Study Notes: An Antibody Fv Against Molecular Chaperone Tir

The target is molecular chaperone Tir, and the binder is an antibody Fv with a heavy chain (HC) and a light chain (LC), each numbered sequentially from its first residue.

Target sequence: MSENFKKVKAFLQELEYTILQENSDEELFVVEKDDAGITNLIIDCEDPIVIIEGVLFDVKTKTTELFESLLKKNREIIHGAFVLDETGTKVFFRDTLQLENLDLNELEASLNSLELLLSEYATEIIEFSK

Starting binder: VH: EVQLQQSGPELVKPGASVKISCKASGYTFTNHKMNWMKQSPEKSLEWIGEIKPKTGATTDNQKFKAKATLTVDKSSSTAYMQLKSLTSEDSAVYYCAREGGQYWGQGTSVTVSS VL: DIVLTQSPASLAVSLGQRATISCRASESLLFLIQSSIQWYQQKPGQPPKVLIYAIKYRASGVPARFSGSGSGTDFSLNIHPVEEDDIAMYFCQQYTRSSSTFGGGTKLEIK

Predicted complex (target, then binder):
């Protein structure tokens, strides 16, 4: 049982994220923020890092245009990035932070980046998922 | 320890109403939405709707909108579902579950007698 | 409304073998961070118990022989090796911010 896992839980609750699933064995949370249109966001404490990730959409057709667009958008994202899974069939949002001395502002910044990404690129993500 | 304790079995006549309770403990009641499900004997689970305890706001399955009314009492950490105008089709086990599905009540059997 | 079609409705598997349960959505889940598939196990006289959330993540205390996968409209629950304790009903569920539906269920038996 890590103090970092307890700390991250307290930060998520302060940021008004709802904990849908708490897995103490793997030190992992599944969280939601309804007002931000976020559910099934994974917060995974893998000492020495915390991984923040959520599946955005499935890749139906792999095209140069899709991947180029995602890479260009990554230049504008302050925290985290669009990433592919190992098979190239799913696009994630993913960020990693150090657990040691993690504070509320660092976690908030990563989560706000996802919220902004969804609000700014929602229409384009929907088109990609078709 | 999170627990959802539902009220006991109901045997009711057609046309009556019943109010099922779901008392939550072990977490901050207003931090999670509460969901209600119906499971009739030879049928799958059906989602009835959900309620935000903080505001009382609901999102309802249209199929059940005229049948079920969801409410909460924040002071007792209890969610309620009222079923009205009961018919034999309403005979089922009804569950409350905290959003995310990690915690379910034990179920409340409702039997509508002829 | 998204309709979930589970198959098979009933499945008999020998101890130690693999059971695969399929769940097909009537339309693709468009924004996976805003909607997803969960899997439940239900034993007689008990409420459903979540096994898998967000397509592939095991709930706390769920053994590694349970796994979930899928994308688009096609999702599956895999149990390998099947043990006697796995005799139960299994349901998939989809949810969005505005609605939720369940599959029709699959009864797993040991033959």
């Amino acid at each position: 049982m890590s103090e970092n896992f307890k700390k991250v839980k307290a930060f998520l609750q302060e940021l008004e994220y709802t904990i849908l699933q708490e897995n103490s064995d793997e030190e992992l949370f599944v969280v939601e923020k309804d007002d931000a249109g976020i559910t099934n966001l994974i917060i995974d404490c893998e000492d020495p890092i915390v991984i923040i990730e959520g599946v955005l959409f499935d890749v139906k057709t792999k095209t140069t245009e899709l991947f180029e667009s995602l890479l260009k958008k990554n230049r504008e994202i302050i925290h985290g990035a669009f990433v592919l899974d190992e098979t190239g069939t799913k696009v994630f949002f993913r960020d990693t932070l150090q657990l040691e001395n993690l504070d509320l502002n660092e976690l908030e910044a990563s989560l706000n980046s996802l919220e902004l990404l969804l609000s700014e690129y929602a229409t384009e993500i929907i088109e990609f998922s078709k | 320890e999170v627990q959802l304790q539902q009220s006991g079995p109901e045997l009711v006549k057609p046309g009556a109403s019943v109010k099922i309770s779901c008392k939550a403990s072990g977490y901050t009641f207003t931090n999670h939405k509460m969901n209600w499900m119906k499971q009739s004997p030879e049928k799958s689970l059906e989602w009835i709707g959900e309620i935000k305890p903080k505001t009382g706001a609901t999102t309802d399955n249209q199929k059940f909108k005229a049948k079920a009314t969801l409410t909460v009492d924040k002071s007792s950490s209890t969610a309620y579902m009222q079923l009205k105008s009961l018919t034999s089709e309403d005979s089922a086990v009804y569950y409350c579950a905290r959003e995310g599905g990690q915690y379910w009540g034990q179920g409340t059997s409702v039997t509508v007698s002829s | 409304d998204i309709v979930l079609t589970q198959s098979p409705a009933s499945l008999a598997v020998s101890l130690g073998q693999r059971a695969t349960i399929s769940c097909r959505a009537s339309e693709s889940l468009l924004f996976l961070i805003q909607s997803s598939i969960q899997w439940y196990q239900q034993k007689p006289g008990q409420p459903p118990k979540v096994l898998i959330y967000a397509i592939k993540y095991r709930a706390s205390g769920v053994p590694a022989r349970f796994s979930g996968s899928g994308s688009g409209t096609d999702f599956s629950l895999n149990i390998h090796p099947v043990e006697e304790d796995d005799i139960a009903m299994y349901f998939c569920q989809q949810y969005t911010r505005s609605s939720s539906t369940f599959g029709g269920g699959t009864k797993l038996e040991i033959k």

No binding has been measured here: the structures and the outcomes alike are computed predictions.

Problem: Trial 1 applies LC L30->F to the starting design, the first baseline. L30 is in CDR-L1, where it makes only slight contact with the target's L56, F57 and S129. Rank the variant against the baseline: which is predicted to bind the target more strongly?

Solution: Neither; the two are predicted to be about equivalent, and the baseline stays as it was. F30 now rests against the target's V55. One apolar side chain replaces another at the edge of the contact, which probably explains why so little changes.

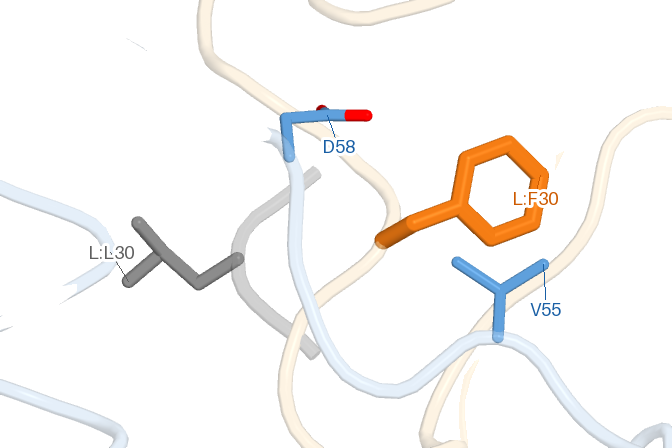
LC L30->F, with the old binder laid onto the new pose; the old side chain is gray, the new one orange, and the target's V55 and D58 blue. Here and below, any dashes link polar atoms that lie close in one sampled model; the description keeps to bonds found in a majority of the models.

Problem: Trial 2 applies LC Y53->K to the same baseline. Y53 is a framework residue whose ring lies against the target's Q21 and V30. Tell me whether the variant is predicted to gain or lose affinity for the target.

Solution: It is predicted to lose a great deal of affinity, so the mutation is dropped. The model does not place this variant reliably, so no new contacts can be read. A likely reason is that lysine brings a positive charge to a spot where an aromatic ring had met the apolar V30.

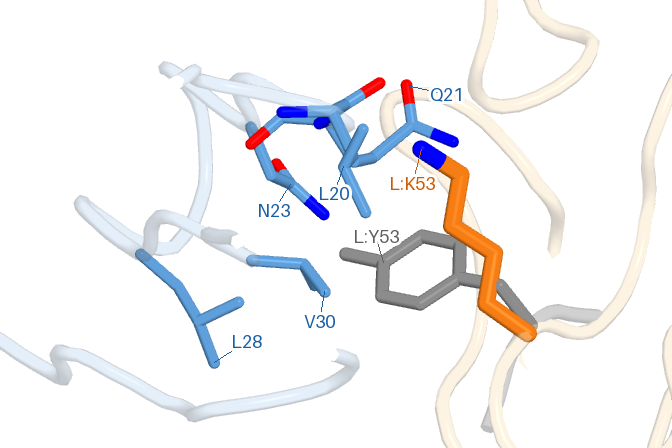
LC Y53->K, with the variant laid onto the earlier design's pose, near the target's L20, Q21, N23, L28 and V30.

Problem: Trial 3 applies HC E99->H to the baseline. E99 is in CDR-H3, touching the target's T18 and L20, and its negative charge lies close to the target's E32, which is also negative. Suppose the mutation were introduced into the binder. What would be expected to happen to its binding?

Solution: It is predicted to improve, and this variant becomes the new baseline. H99 keeps its contact with the target's L20 and forms a hydrogen bond to E32. The gain probably comes from replacing a repulsion between like charges with an attractive contact.

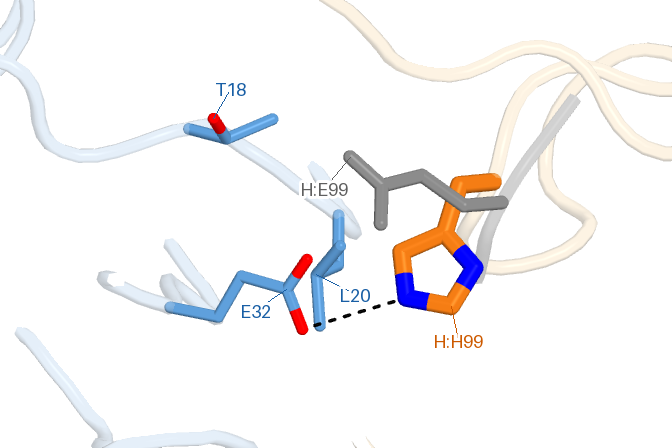
HC E99->H, with the target's T18, L20 and E32.

Problem: Trial 4 returns to LC position 53 with Y53->V. In the current baseline, Y53 lies against the target's Q21, L28 and V30. Rank the variant against the baseline: which is predicted to bind more strongly?

Solution: The variant is predicted to be stronger, and it becomes the new baseline. V53 itself touches only the target's Q21. Elsewhere, LC R97 gains a hydrogen bond to the backbone of the target's D34, while LC S60 loses one to D25 and LC Y95 loses its contact with L20. This mixed tally does not clearly explain the gain; it shows only that the aromatic ring is not required here.

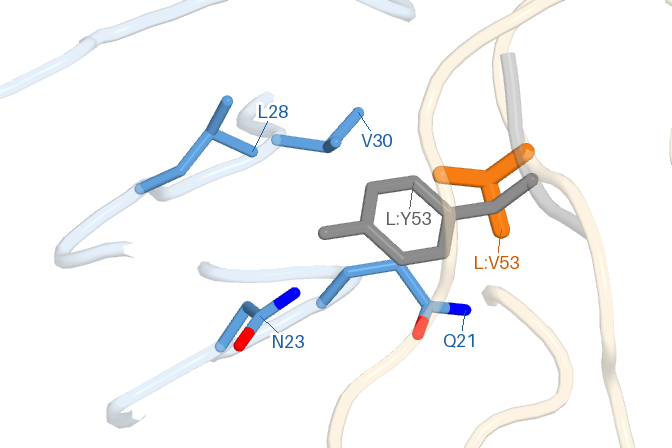
LC Y53->V, with the target's Q21, N23, L28 and V30.

Problem: Trial 5 applies LC L30->T to the baseline. L30, in CDR-L1, is still only lightly in contact, now with the target's L56, F57 and D58. Tell me whether the variant is predicted to gain or lose affinity.

Solution: Neither; predicted affinity is about unchanged, and the baseline stands. T30 touches the target's V55 and forms a hydrogen bond to D58, and a few light-chain neighbors pick up contacts too. None of this moves the prediction. As with phenylalanine in trial 1, the position seems tolerant, perhaps because its side chain had little contact to lose.

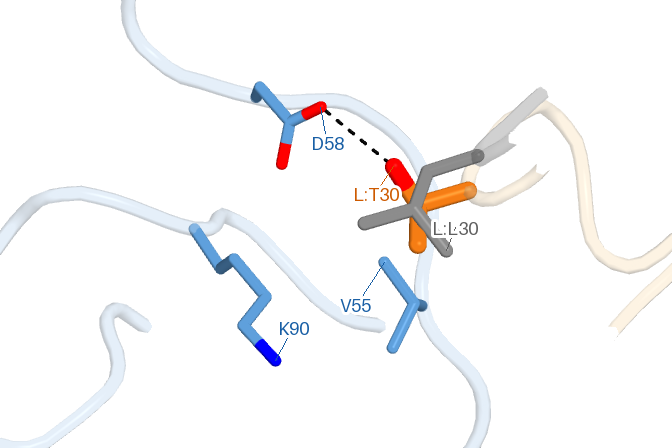
LC L30->T, with the target's V55, D58 and K90.

Problem: Trial 6 applies HC Q102->E to the baseline. Q102, in CDR-H3, lies against the target's Q21, and its side chain hydrogen-bonds to the backbone of E22. Suppose the mutation were introduced. What would be expected to happen to binding?

Solution: It is predicted to weaken severely, and the baseline stays. The modelled contacts are the same as before, so they do not explain the drop. A plausible reason is charge: glutamate is nearly the same size as glutamine but negative, and it sits beside the target's own negative E22.

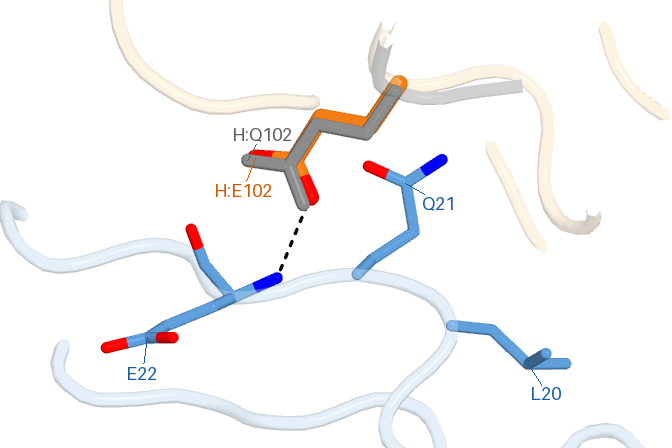
HC Q102->E, with the target's L20, Q21 and E22.

Problem: Trial 7 applies LC R97->L to the baseline. R97, in CDR-L3, hydrogen-bonds through its side chain to the backbone of the target's D34. Rank the variant against the baseline: which is predicted to bind more strongly?

Solution: Neither; they are predicted to be about equal, and the baseline is kept. L97 gives up the hydrogen bond but lies against the target's E32, D34 and G37. The new contacts may roughly make up for the lost polar one.

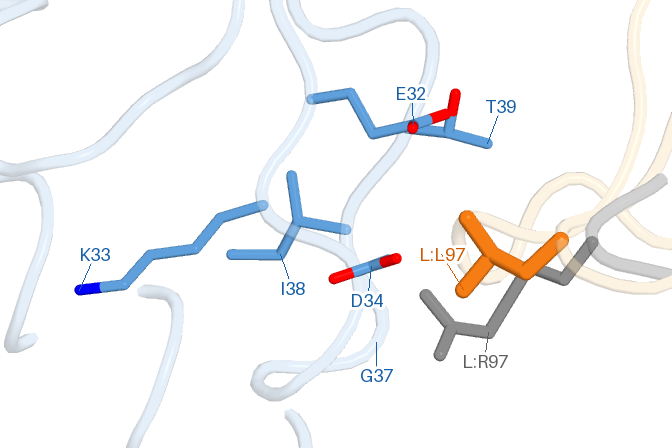
LC R97->L, with the target's E32, K33, D34, G37, I38 and T39.

Problem: Trial 8 applies LC Y95->L to the baseline. Y95, in CDR-L3, hydrogen-bonds to the target's N40. Tell me whether the variant is predicted to gain or lose affinity.

Solution: Neither; predicted affinity is about the same, and the baseline stands. L95 makes no lasting contact with the target. Around it, LC L32 and R97 gain some contacts, while HC H32 and LC I33 each lose one. The hydrogen bond to N40 therefore appears to be worth little by itself.

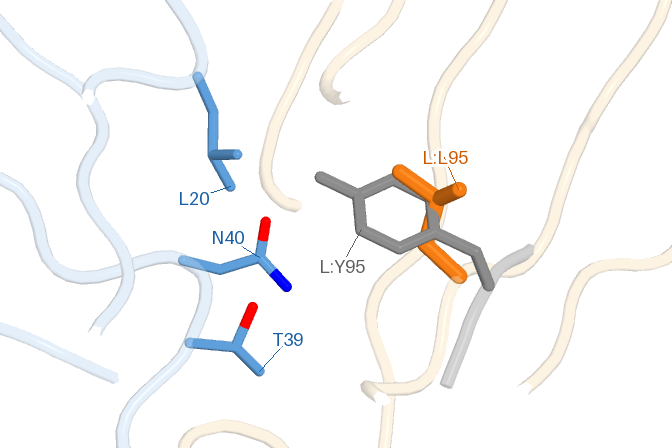
LC Y95->L, with the target's L20, T39 and N40.

Problem: Trial 9 makes two mutations in CDR-L1 together, LC L32->Y and LC Q34->F. L32 touches the target's L118 and pairs backbone to backbone with L56; Q34 lies near G37 and T39 with little contact. Suppose both were introduced. What would be expected to happen to binding?

Solution: It is predicted to weaken severely, and both are dropped. F34 gains a broad set of contacts, including the target's I38, V55, L56, L114 and L118. Y32, however, keeps no steady contact, and neighboring I33 loses its backbone pairing with T39. The larger side chains may disturb the loop, but the trial cannot say which mutation does the harm.

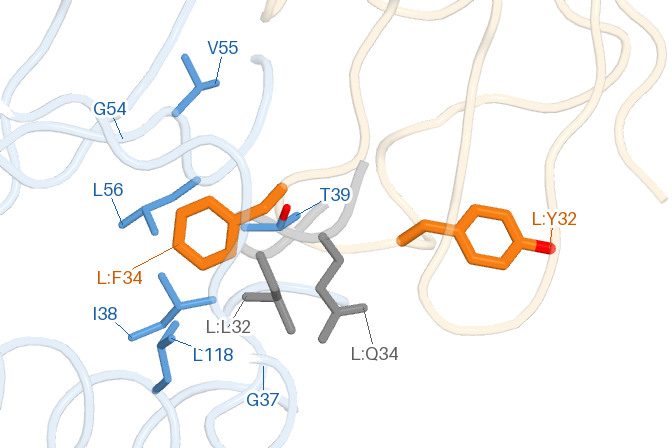
LC L32->Y and LC Q34->F, with the target's G37, I38, T39, G54, V55, L56 and L118.

Problem: Trial 10 applies LC L32->R alone. In the baseline, L32 touches the target's L118 and pairs through its backbone with L56. Rank the variant against the baseline: which is predicted to bind more strongly?

Solution: The baseline is predicted to bind more strongly, so it stays. R32 turns up against the target's G37, and its contacts with L56 and L118 are gone. The likely reason is that a charged side chain is a poor substitute for leucine beside the apolar L118.

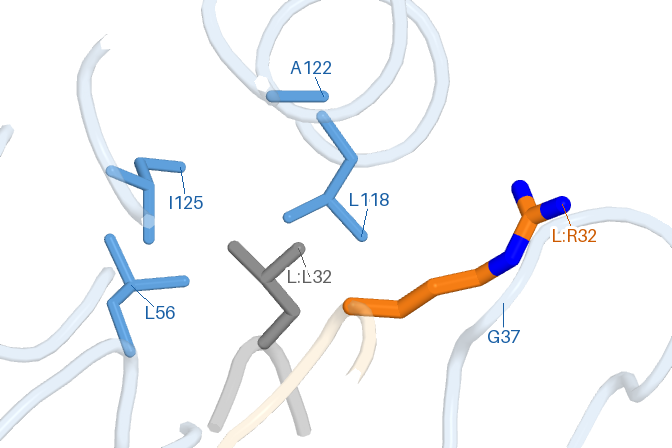
LC L32->R, with the target's G37, L56, L118, A122 and I125.

Problem: Trial 11 applies HC H99->Y to the baseline. H99, the CDR-H3 residue carried forward from trial 3, touches the target's L20 and hydrogen-bonds to E32. Tell me whether the variant is predicted to gain or lose affinity.

Solution: It is predicted to lose affinity, and H99 stays. Y99 keeps both of those contacts, but HC K33 loses its salt bridge with the target's D34. The loss of that charge pairing probably accounts for at least part of the drop.

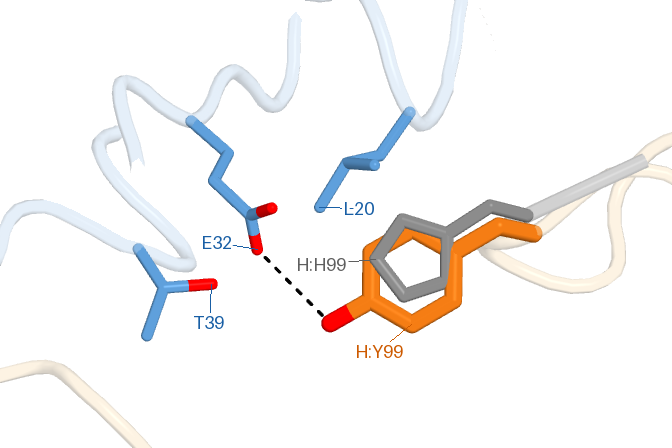
HC H99->Y, with the target's L20, E32 and T39.

Problem: Trial 12 pairs HC H99->D with LC L32->F. H99 touches the target's L20 and hydrogen-bonds to E32; L32 touches L118 and pairs through its backbone with L56. Suppose both were introduced. What would be expected to happen to binding?

Solution: It is predicted to weaken severely, and the baseline stays. F32 keeps both of L32's contacts, while D99 keeps L20 but loses the hydrogen bond to E32. Aspartate also puts a negative charge back near E32, which makes it the likelier culprit, though the two mutations were not tested apart.

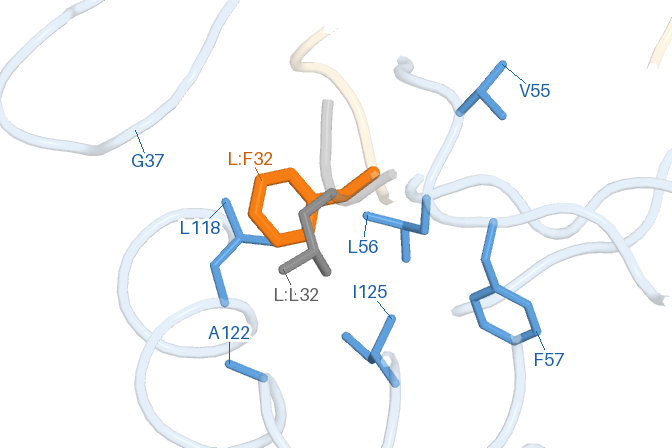
LC L32->F from this pair, with the target's G37, V55, L56, F57, L118, A122 and I125.

Problem: Trial 13 applies LC S28->N to the baseline. S28, in CDR-L1, only just reaches the target's D58. Rank the variant against the baseline: which is predicted to bind more strongly?

Solution: Neither; they are predicted to be about equivalent, and the baseline is kept. N28 has the same marginal contact with D58. One small, uncharged polar side chain replaces another, so little change is unsurprising.

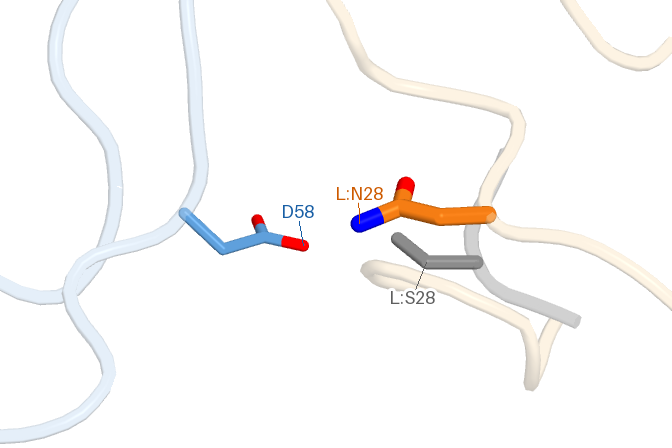
LC S28->N, with the target's D58.

Problem: Trial 14 applies LC S60->D to the baseline. S60, in CDR-L2, lies against the target's N23. Tell me whether the variant is predicted to gain or lose affinity.

Solution: Neither; predicted affinity is about unchanged, and the baseline stands. D60 keeps N23 and adds side-chain hydrogen bonds to the backbone of S24 and D25, but its negative charge also comes close to that of D25. The benefit and the repulsion may cancel.

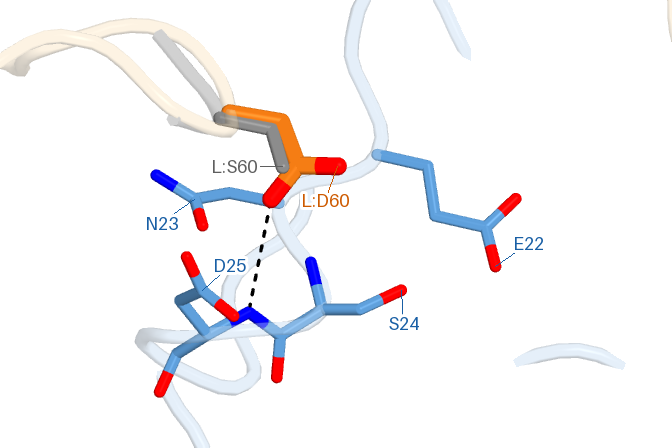
LC S60->D, with the target's E22, N23, S24 and D25.

Problem: Trial 15 applies HC G100->D to the baseline. G100, in CDR-H3, hydrogen-bonds through its own backbone to the target's Q21. Suppose the mutation were introduced. What would be expected to happen to binding?

Solution: It is predicted to weaken severely, and G100 stays. The model gives no reliable placement, so the new contacts are unknown. Glycine has no side chain, so a likely problem is the added bulk and charge at a tight point of contact.

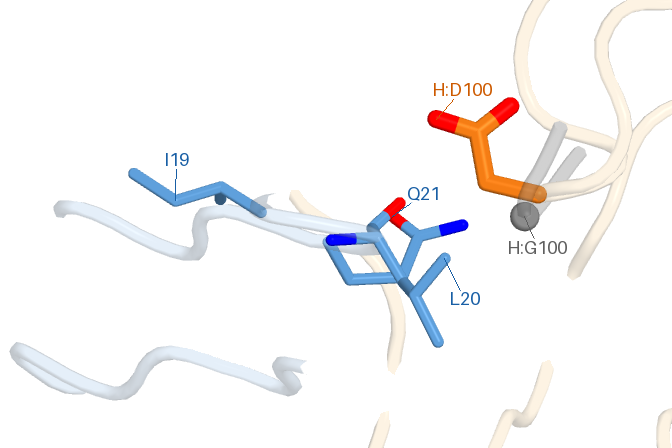
HC G100->D, with the target's I19, L20 and Q21.

Problem: Trial 16 applies HC N31->S to the baseline. N31, in CDR-H1, sits at the margin, just within reach of the target's T18. Rank the variant against the baseline: which is predicted to bind more strongly?

Solution: Neither; they are predicted to be about equal, and the baseline is kept. S31 gains a hydrogen bond from its backbone to T18, but that does not shift the prediction. The swap is between two small, uncharged polar residues, which fits a small effect.

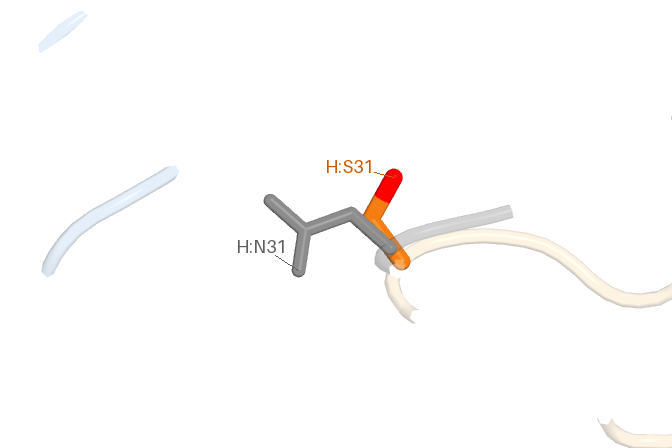
HC N31->S; no target residue is close enough to be drawn.

Problem: Trial 17 pairs LC I33->L with LC Y95->F. I33, in CDR-L1, touches the target's T39, L41, G54, L56 and L114 and pairs through its backbone with T39 and V55. Y95, in CDR-L3, hydrogen-bonds to N40. Tell me whether the variant is predicted to gain or lose affinity.

Solution: It is predicted to gain affinity, and it becomes the new baseline. L33 keeps most of its apolar contacts, adds I38, and retains the backbone pairing with T39 but not V55. F95 gives up N40 and lies against L20. Better apolar contact is a reasonable explanation, but the two mutations' shares cannot be separated.

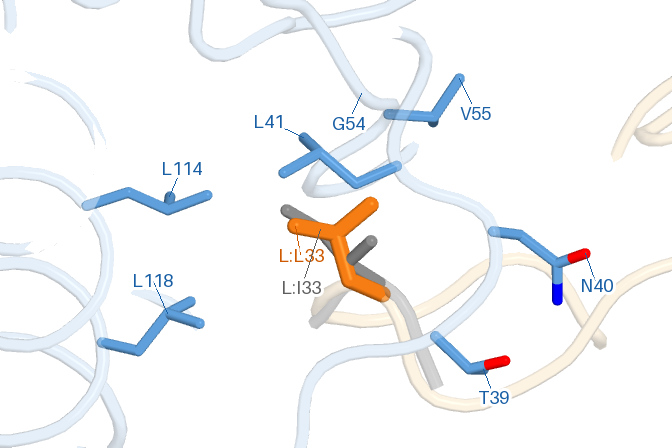
LC I33->L from this pair, with the target's T39, N40, L41, G54, V55, L114 and L118.

The best design overall is the one from trial 17. It carries HC E99->H and LC Y53->V, I33->L and Y95->F, and is predicted to bind far better than the starting design.

Final binder: VH: EVQLQQSGPELVKPGASVKISCKASGYTFTNHKMNWMKQSPEKSLEWIGEIKPKTGATTDNQKFKAKATLTVDKSSSTAYMQLKSLTSEDSAVYYCARHGGQYWGQGTSVTVSS VL: DIVLTQSPASLAVSLGQRATISCRASESLLFLLQSSIQWYQQKPGQPPKVLIVAIKYRASGVPARFSGSGSGTDFSLNIHPVEEDDIAMYFCQQFTRSSSTFGGGTKLEIK

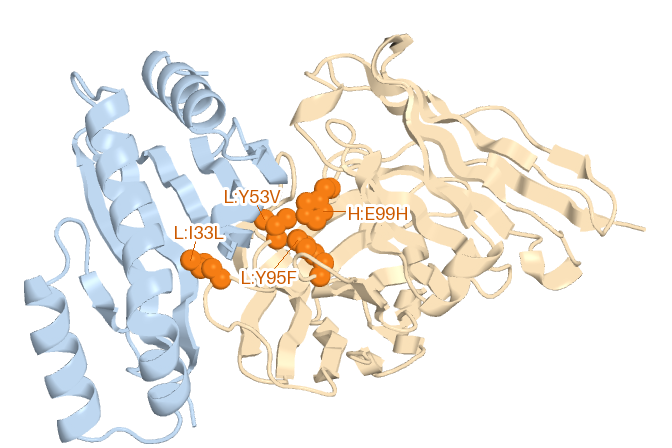
The whole final complex, with the target pale blue, the binder pale orange, and the side chains that differ from the start shown as orange spheres.

What does this target want from a binder? The predictions favor a heavy chain that respects the target's acidic E32 and D34. HC K33 and K52 form salt bridges there, though neither was mutated. At HC 99, histidine is favored over glutamate and tyrosine; aspartate did badly too, but only alongside another mutation. HC 102 favors neutral glutamine over glutamate, and HC 100 favors glycine over aspartate.

On the light chain, the predictions favor apolar side chains at 32 and 33, facing the target's I38, L56, L114 and L118. Arginine at 32 is disfavored. Leucine at 33 and phenylalanine at 95 look good together, but neither was tested alone. At LC 53, valine is favored over tyrosine, and lysine is best avoided. LC 28, 30, 60 and 97, like HC 31, tolerated the changes tried, so they offer freedom more than gain. Above all, avoid new negative charge on CDR-H3, and do not count contacts alone: HC Q102->E kept all of its own and still fared far worse in the predictions.